Q: The target is a bacterial transcriptional regulator of the HxlR family.

Target sequence: MSKIAKKEPLCEEIAGKGCSLKKVLDIIGGKWKIMILCVIDYNEVVRYGQLNRAVDGITNTMLANSLKELEADGLVERKQYDEMPVRVEYNLTPKAKSLIPILLELKKWGEENL

Starting minibinder sequence: MSEEKEYLVRMARALLKELKRLKEEGASPEEIASSILKILGSFPNIDFEDEEFYDKYLDINDYADAIIHEEGDQYYASKYMDQWIDYLERFLS

Backbone model:
């Protein structure tokens, strides 16, 4: 039986490997992270207060935790300028920028099906 | 008074009262940052047309972010607090 005619599973875990799709969901999943990424992408560079205002309903605790996780996962870069007054900026890393077109395709699917 | 003005006055009064209390008590930078974020988080988000107030709002949030992120007082809190108190008093006058 030829195996070239069979489709690879969308999730490698079914084929006995770790699942890259699950790993993606682990880093951008949840209630807030995709919206945070979208706001940063749109503005190119943002300050904490801009994010807090732009992401409807997010608490300060959830924003701070989400940003720390996004930074740890290499999706967001945080830059602190020790000036008077202190300034903190967030921007997307190249890794996160490469994810944006994929999110746009998800958005398009949502517009057509939801 | 416009809806924005009433909103900003309420926020300014809450911030000013708390900052003065924290200064009088000699609060730590961590206590100051936590209190600032608690006050700001208690106000619903609306658009700010007052550009100067918005800049101060961003500065105050950045200060709190910096303290929480580094868990220290390397940012001379007393200098920033006096500047914010002075601004808020002028805003409310």
């Amino acid at each position: 039986m030829s195996k070239i005619a069979k489709k690879e599973p969308l999730c490698e875990e079914i084929a006995g490997k770790g699942c890259s799709l699950k790993k993606v969901l682990d880093i951008i999943g949840g209630k807030w992270k995709i919206m945070i990424l979208c706001v940063i992408d749109y503005n190119e560079v943002v300050r904490y207060g801009q994010l807090n205002r732009a992401v409807d309903g997010i608490t300060n605790t959830m924003l701070a935790n989400s940003l720390k996780e996004l930074e740890a996962d290499g999706l967001v870069e945080r830059k602190q300028y020790d000036e008077m007054p202190v300034r903190v900026e967030y921007n997307l890393t190249p890794k996160a920028k490469s994810l944006i077109p994929i999110l746009l395709e998800l958005k398009k699917w949502g517009e057509e099906n939801l | 008074m416009s809806e924005e003005k009433e909103y900003l006055v309420r926020m300014a009064r809450a911030l000013l009262k708390e900052l003065k209390r924290l200064k009088e008590e000699g609060a730590s930078p961590e206590e100051i940052a936590s209190s600032i974020l608690k006050i700001l988080g208690s106000f619903p988000n609306i658009d700010f047309e007052d550009e100067e107030f918005y800049d101060k709002y961003l500065d105050i949030n950045d200060y709190a972010d910096a303290i929480i992120h580094e868990e220290g007082d390397q940012y001379y809190a007393s200098k920033y607090m006096d500047q914010w108190i002075d601004y808020l008093e002028r805003f409310l006058s």

A: All structures and binding effects here are computed predictions, not measurements.

Q: Does mutating the binder's aspartate 62 to tryptophan and isoleucine 68 to threonine damage binding?

A: It does; predicted binding suffers, and the starting design remains the template for further mutations. Asp62 forms a salt bridge with target Arg47 and hydrogen-bonds to the target's Val88 backbone, while Ile68 only grazes the target. Losing the acid plausibly matters most, but this candidate cannot be placed reliably.

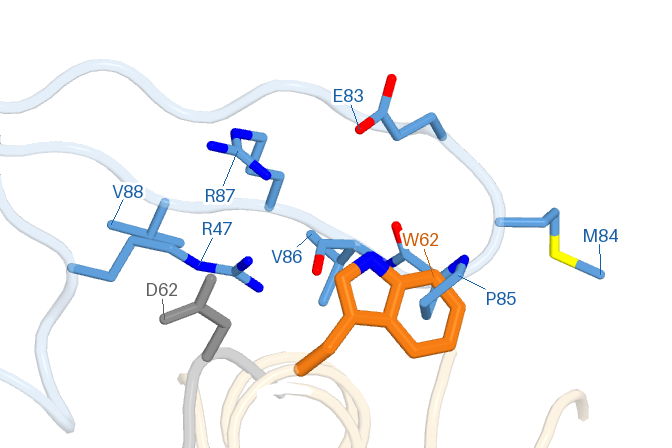
Aspartate 62 to tryptophan, overlaid on the earlier pose, with the old side chain gray, the new orange, and target residues including Arg47 and Val88 blue. The close-ups each come from a single predicted structure, whose polar contacts are dashed; the text follows the consensus of the predictions, so the two can differ.

Q: With tyrosine 76 to lysine, is binding tightened or loosened?

A: Greatly tightened, by the look of the prediction, and this becomes the template. Neither side chain makes steady contact with the target. Elsewhere, binder Tyr63 settles against target Pro85 and Val86, while some polar contacts disappear, so the benefit seems indirect.

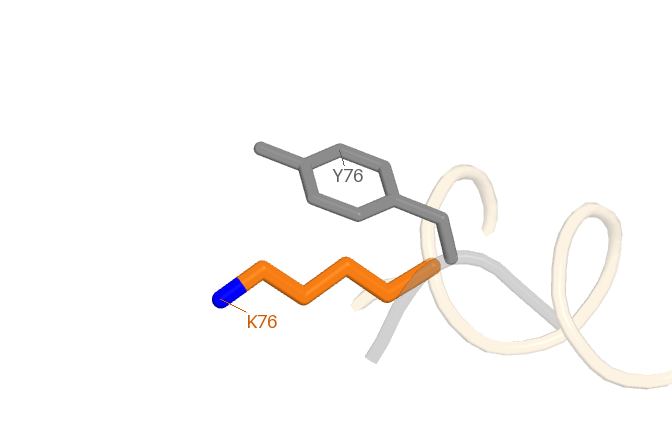
Tyrosine 76 to lysine, with no target residue near enough to draw.

Q: Is a candidate with leucine 37 to serine, aspartate 59 to glutamate, asparagine 61 to threonine and tyrosine 87 to tryptophan an improvement?

A: No, it's a large predicted step backward. Position 59 loses its salt bridge to target Arg47, position 87 leaves target Pro85, and binder Ser37 and Thr61 make less contact than their predecessors. Any of these losses could contribute.

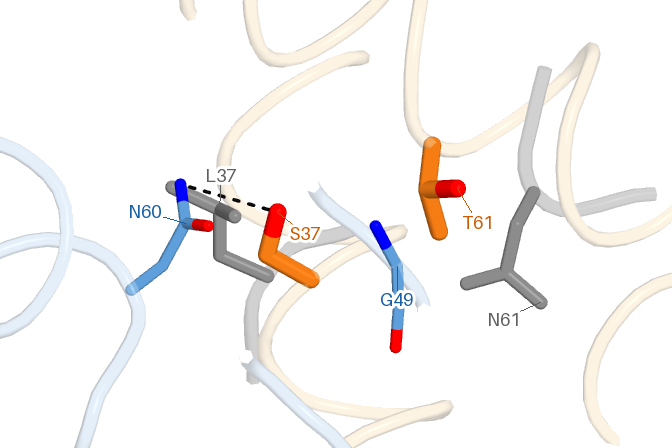
Leucine 37 to serine and asparagine 61 to threonine, with target Gly49 and Asn60.

Q: How does histidine 69 to tyrosine alter recognition of the target?

A: Predicted recognition is essentially unchanged, so the template stays. Both rings hydrogen-bond to target Glu71 and rest against target Arg78, apparently doing the same job.

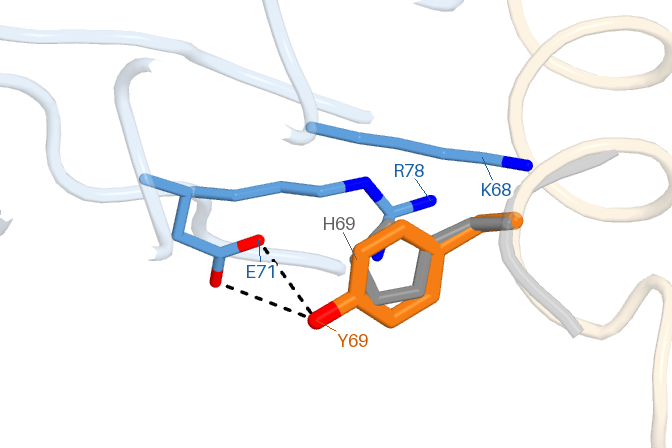
Histidine 69 to tyrosine, near target Lys68, Glu71 and Arg78.

Q: Do leucine 40 to asparagine and histidine 69 to glutamate make a stronger binder?

A: No, a much weaker one in the prediction. Position 40 skims target Asn60 either way. Glu69 gains a salt bridge to target Arg78, but puts negative charge beside target Glu71, formerly a hydrogen-bond partner. Repulsion is a likely cost, though neither mutation is tested alone.

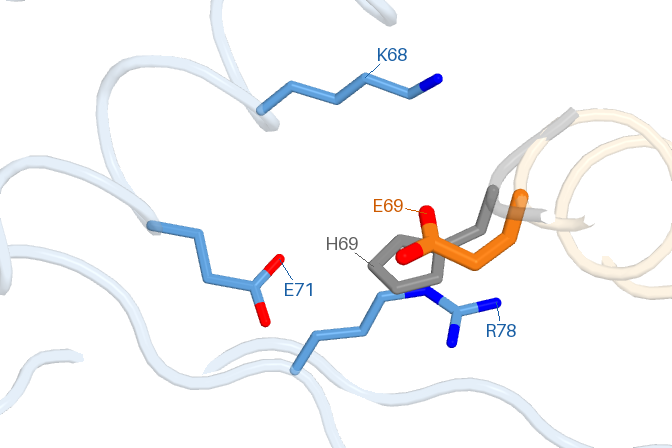
Histidine 69 to glutamate, near target Glu71 and Arg78.

Q: Assess whether tyrosine 54 to histidine, tyrosine 57 to tryptophan, aspartate 62 to glutamate and glutamate 71 to glutamine damage binding.

A: They do; modelled binding suffers badly, and no dependable pose emerges. In the template, both tyrosines lie against target Arg53. Changing those rings, or lengthening the acid that reaches the target's Val88 backbone, could spoil the fit.

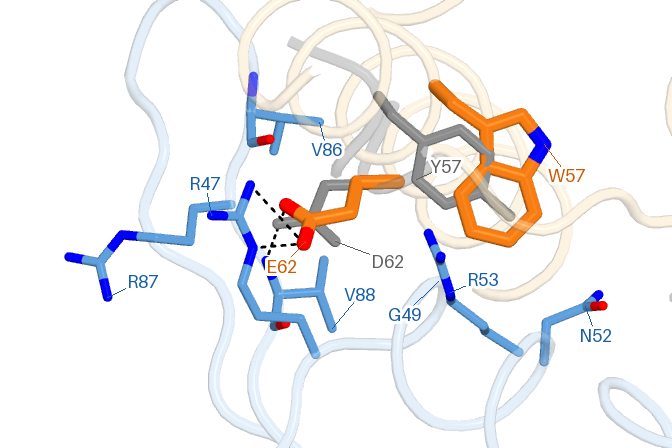
Aspartate 62 to glutamate and tyrosine 57 to tryptophan, with target Arg47, Arg53 and Val88.

Q: With leucine 37 to phenylalanine and asparagine 61 to glutamate, is binding tightened or loosened?

A: Seemingly neither, as computed, and neither mutation is kept. Phe37 extends to target Ala64, and Glu61 trades contact with target Tyr48 for a salt bridge to target Arg53. The binder's Ile46 backbone loses its hydrogen bond to that arginine, so gains and losses may cancel.

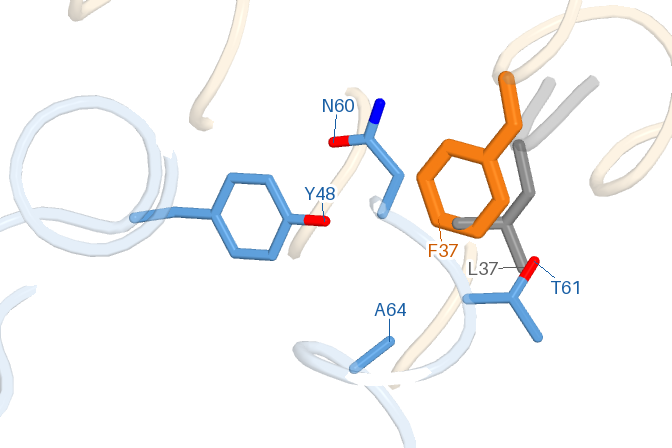
Leucine 37 to phenylalanine, near target Asn60, Thr61 and Ala64.

Q: Is the tyrosine 87 to phenylalanine candidate an improvement over the template?

A: No, it's predicted to be a major step backward. Only a hydroxyl is removed, yet the ring leaves target Pro85, and binder Tyr63 loses its packing against target Pro85 and Val86. The hydroxyl may help seat the binder against this loop.

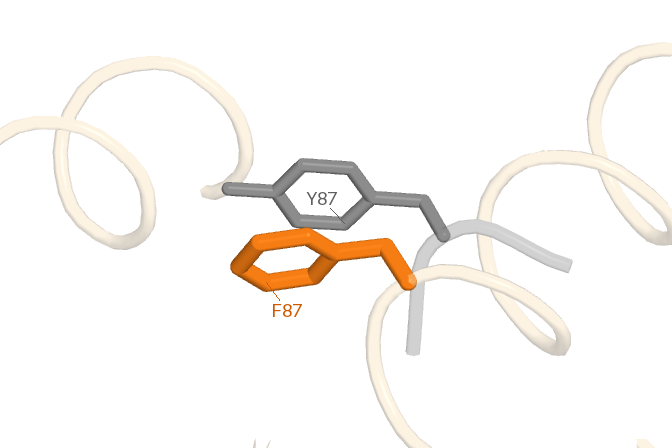
Tyrosine 87 to phenylalanine, with no target residue within drawing range.

Q: How do lysine 5 to arginine, phenylalanine 53 to aspartate, lysine 76 to tyrosine and methionine 81 to leucine alter recognition?

A: Modelled recognition is about the same, and the template stands. None of these positions steadily touches the target, before or after. Tyr76 returns here without evident cost, so lysine is apparently not essential in every background. The contacts don't explain why.

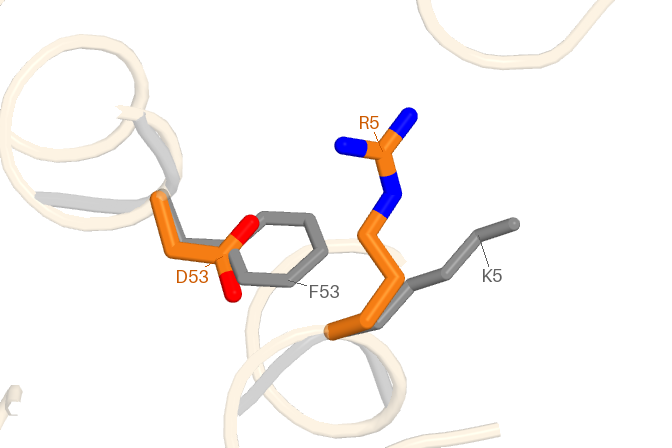
Lysine 5 to arginine and phenylalanine 53 to aspartate, with no target residue close enough to show.

Q: Is a candidate with leucine 37 to phenylalanine, asparagine 61 to glutamate, aspartate 62 to glycine and aspartate 65 to glutamate a stronger binder?

A: No, it's expected to be far weaker. The first two mutations are neutral as a pair, which points toward the others. Glu65 preserves the bonds to target Arg78 and Tyr90, whereas Gly62 gives up those to target Arg47 and Val88. Glycine, which also tends to destabilise helices, is the likelier cause.

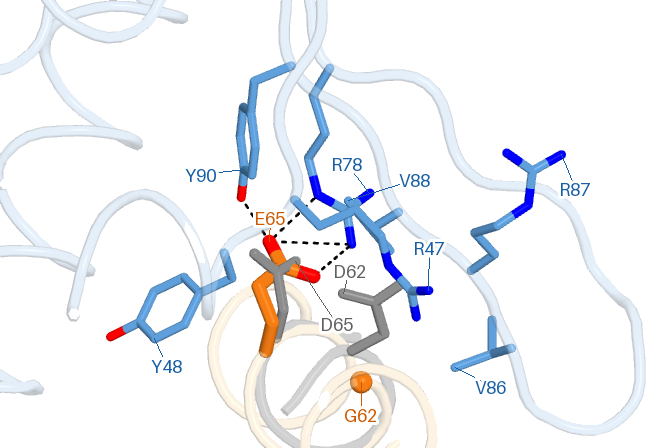
Aspartate 65 to glutamate and aspartate 62 to glycine, with target Arg47, Arg78, Val88 and Tyr90.

Q: Does alanine 33 to threonine damage binding?

A: It doesn't; predicted binding is stable, and the template keeps alanine. This site on the binder's second helix has no lasting target contact with either residue, which probably explains the tolerance.

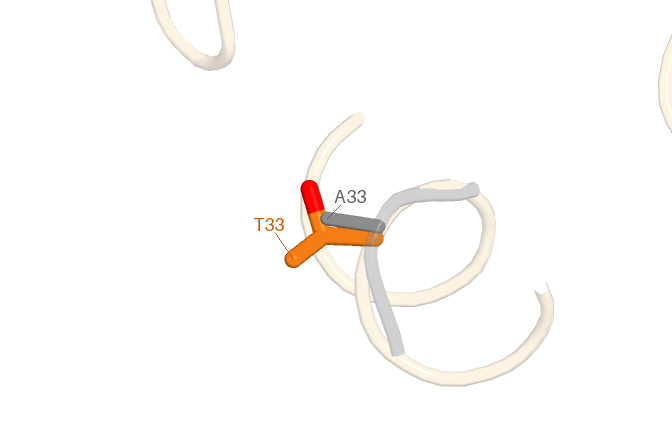
Alanine 33 to threonine, with no target residue near enough to appear.

Q: With glycine 41 to serine and tyrosine 63 to phenylalanine, is binding tightened or loosened?

A: Neither, going by the prediction, so the template is unchanged. Position 41 still just brushes target Asn60. Phe63 keeps the packing against target Pro85 and Val86 and adds Met84, suggesting that the ring matters more here than the hydroxyl.

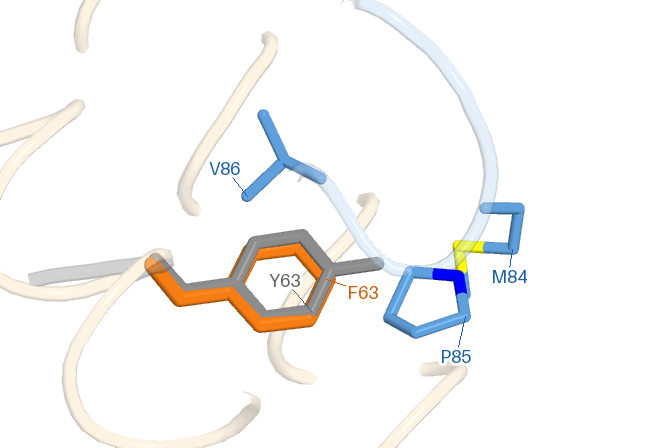
Tyrosine 63 to phenylalanine, beside target Met84, Pro85 and Val86.

Q: Do asparagine 45 to leucine, phenylalanine 48 to glutamine, leucine 58 to tyrosine and tyrosine 87 to tryptophan improve on the template?

A: No, they're a big step backward in computed binding. Leu45 and Tyr58 engage target Arg53, but binder positions 46, 48 and 57 lose their contacts with it. That rearrangement may be costly. Trp87 still reaches target Pro85, though it can't be cleared of blame.

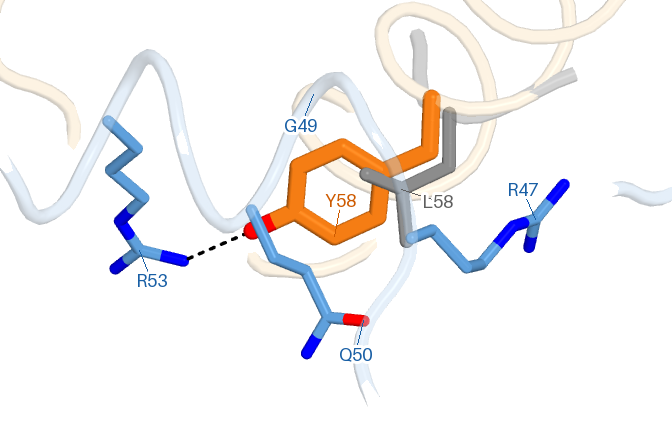
Leucine 58 to tyrosine, with target Arg47, Gly49, Gln50 and Arg53.

Q: How do leucine 37 to proline, tyrosine 54 to tryptophan, tyrosine 57 to leucine and aspartate 65 to valine alter recognition?

A: Predicted recognition worsens sharply, leaving no trustworthy pose to inspect. Proline could disrupt the second helix, valine cannot reproduce Asp65's bonds to target Arg78 and Tyr90, and the tyrosines against target Arg53 are gone. Their separate effects are unknown.

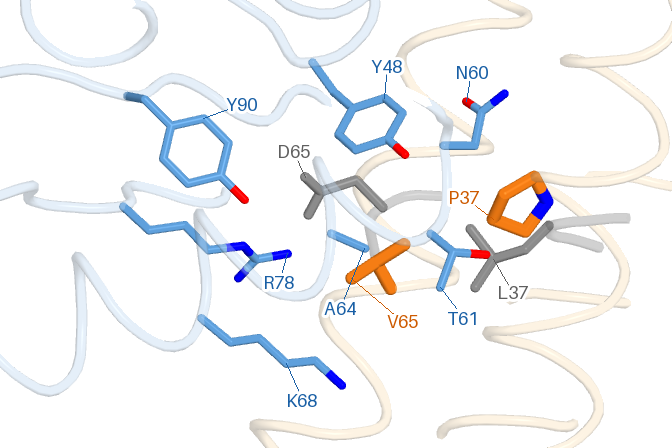
Aspartate 65 to valine and leucine 37 to proline, overlaid on the earlier pose, with target Asn60, Arg78 and Tyr90.

Q: Is the binder stronger with phenylalanine 48 to tryptophan, tyrosine 57 to glutamine, aspartate 65 to tryptophan and histidine 69 to lysine?

A: No, it's modelled as much weaker, and its placement is uncertain. In the template, Asp65 and His69 both meet target Arg78. Replacing the acid with a bulky ring and adding positive charge nearby probably suits that arginine poorly, although the other mutations may also hurt.

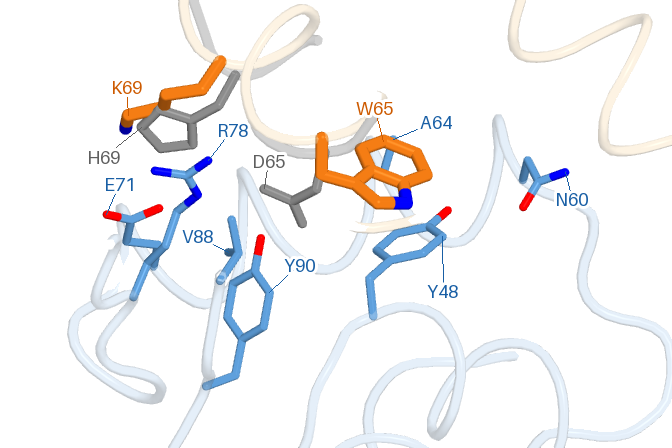
Aspartate 65 to tryptophan and histidine 69 to lysine, with target Glu71, Arg78 and Tyr90.

Q: Assess whether aspartate 55 to glutamate and asparagine 61 to methionine damage binding.

A: They don't; predicted binding improves, and both join the template. Asp55, on the third helix, has no steady target partner, but the longer glutamate forms salt bridges with target Arg47 and Arg87. Met61 covers target Tyr48 and Gly49 as asparagine does, with a more hydrophobic side chain. Either or both could supply the gain.

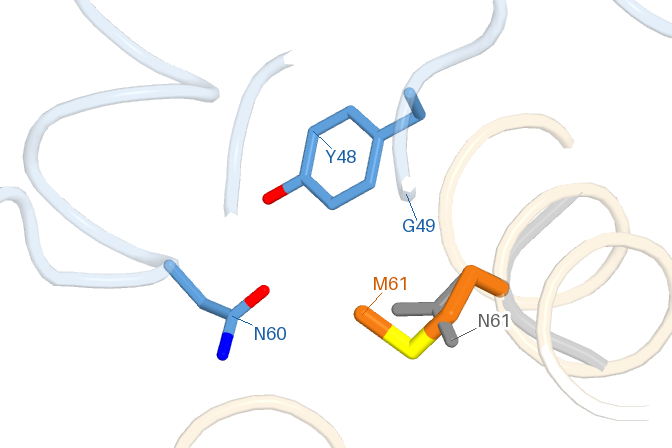
Asparagine 61 to methionine, with target Tyr48, Gly49 and Asn60.

Q: With leucine 40 to histidine, asparagine 45 to histidine, histidine 69 to asparagine and lysine 79 to tyrosine, is binding tightened or loosened?

A: Loosened considerably, according to the prediction. Position 45 loses its hydrogen bond to target Asn52, as does binder Tyr63 to the target's Val86 backbone. Positions 40 and 69 keep their partners, so the contacts only partly explain so large a drop.

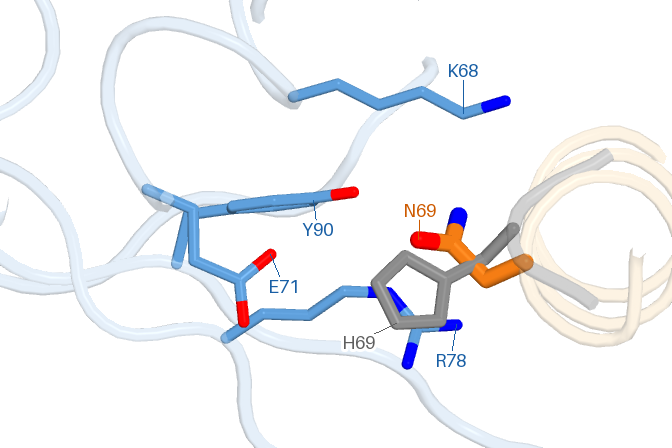
Histidine 69 to asparagine, near target Glu71 and Arg78.

Q: Is a candidate with asparagine 45 to proline, alanine 66 to threonine, histidine 69 to tyrosine and tryptophan 84 to phenylalanine an improvement?

A: Yes, a predicted improvement, and all four are carried forward. Pro45, in a loop, exchanges a hydrogen bond for packing against target Asn52 and Arg53. Thr66 rests against target Gln80 and Val86, where alanine makes little contact. Tyr69 hydrogen-bonds to target Glu71, and position 84 still has no steady contact. Tyr69 alone is neutral in an earlier template, so the gain may depend on the others.

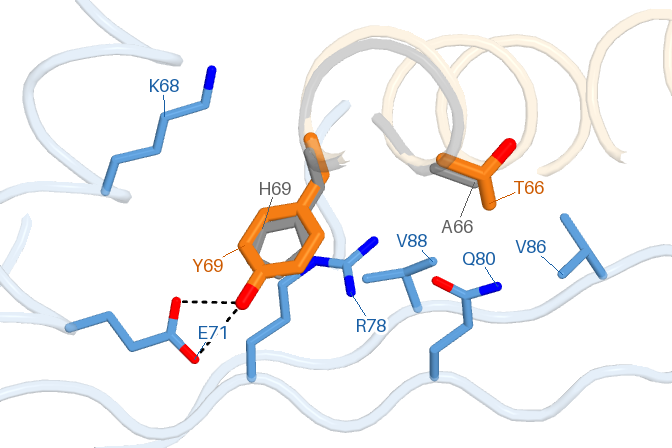
Histidine 69 to tyrosine and alanine 66 to threonine, with target Glu71, Arg78, Gln80 and Val86.

Q: Which design comes out best overall?

A: That candidate does, with a confidently modelled interface and far better predicted binding than the start. Its new residues are Pro45, Glu55, Met61, Thr66, Tyr69, Lys76 and Phe84.

Final sequence: MSEEKEYLVRMARALLKELKRLKEEGASPEEIASSILKILGSFPPIDFEDEEFYEKYLDIMDYADTIIYEEGDQYKASKYMDQFIDYLERFLS

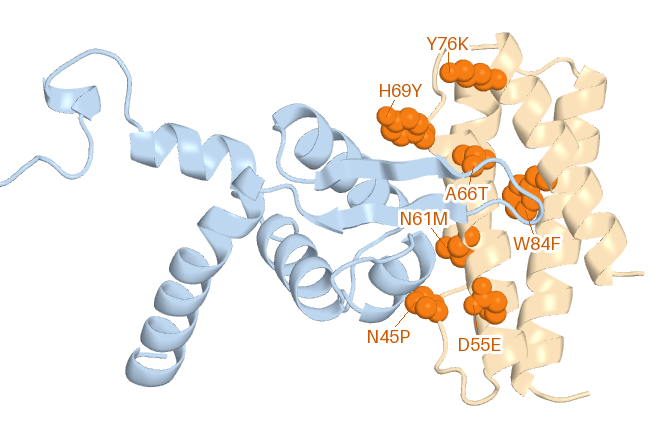
The final complex, with the target pale blue, the binder pale orange, and side chains that differ from the start as orange spheres.

Q: What does this target want from a binder?

A: The predictions favor an acidic third helix facing the target's arginines. Binder Glu55, Asp59 and Asp62 pair with target Arg47, and binder Asp65 with target Arg78. Aspartate is the safest choice at 62 and 65, where it also hydrogen-bonds to the target. Every candidate replacing either fares worse, though always alongside other mutations.

Around those charges, they favor close packing: binder Tyr54 and Tyr57 against target Arg53, binder Leu58 and Met61 over target Gly49, and an aromatic ring at binder position 63 with Tyr87 against the target's Pro85 loop. Histidine or tyrosine suits binder position 69. Pro45 and Thr66 are favored as part of a group, while Lys76 seems to help indirectly, depending on background.

They argue against removing the binder's Tyr87 hydroxyl, placing an acid beside target Glu71, stripping the aromatic rings from around target Arg53, and putting glycine or proline in place of helical residues that contact the target.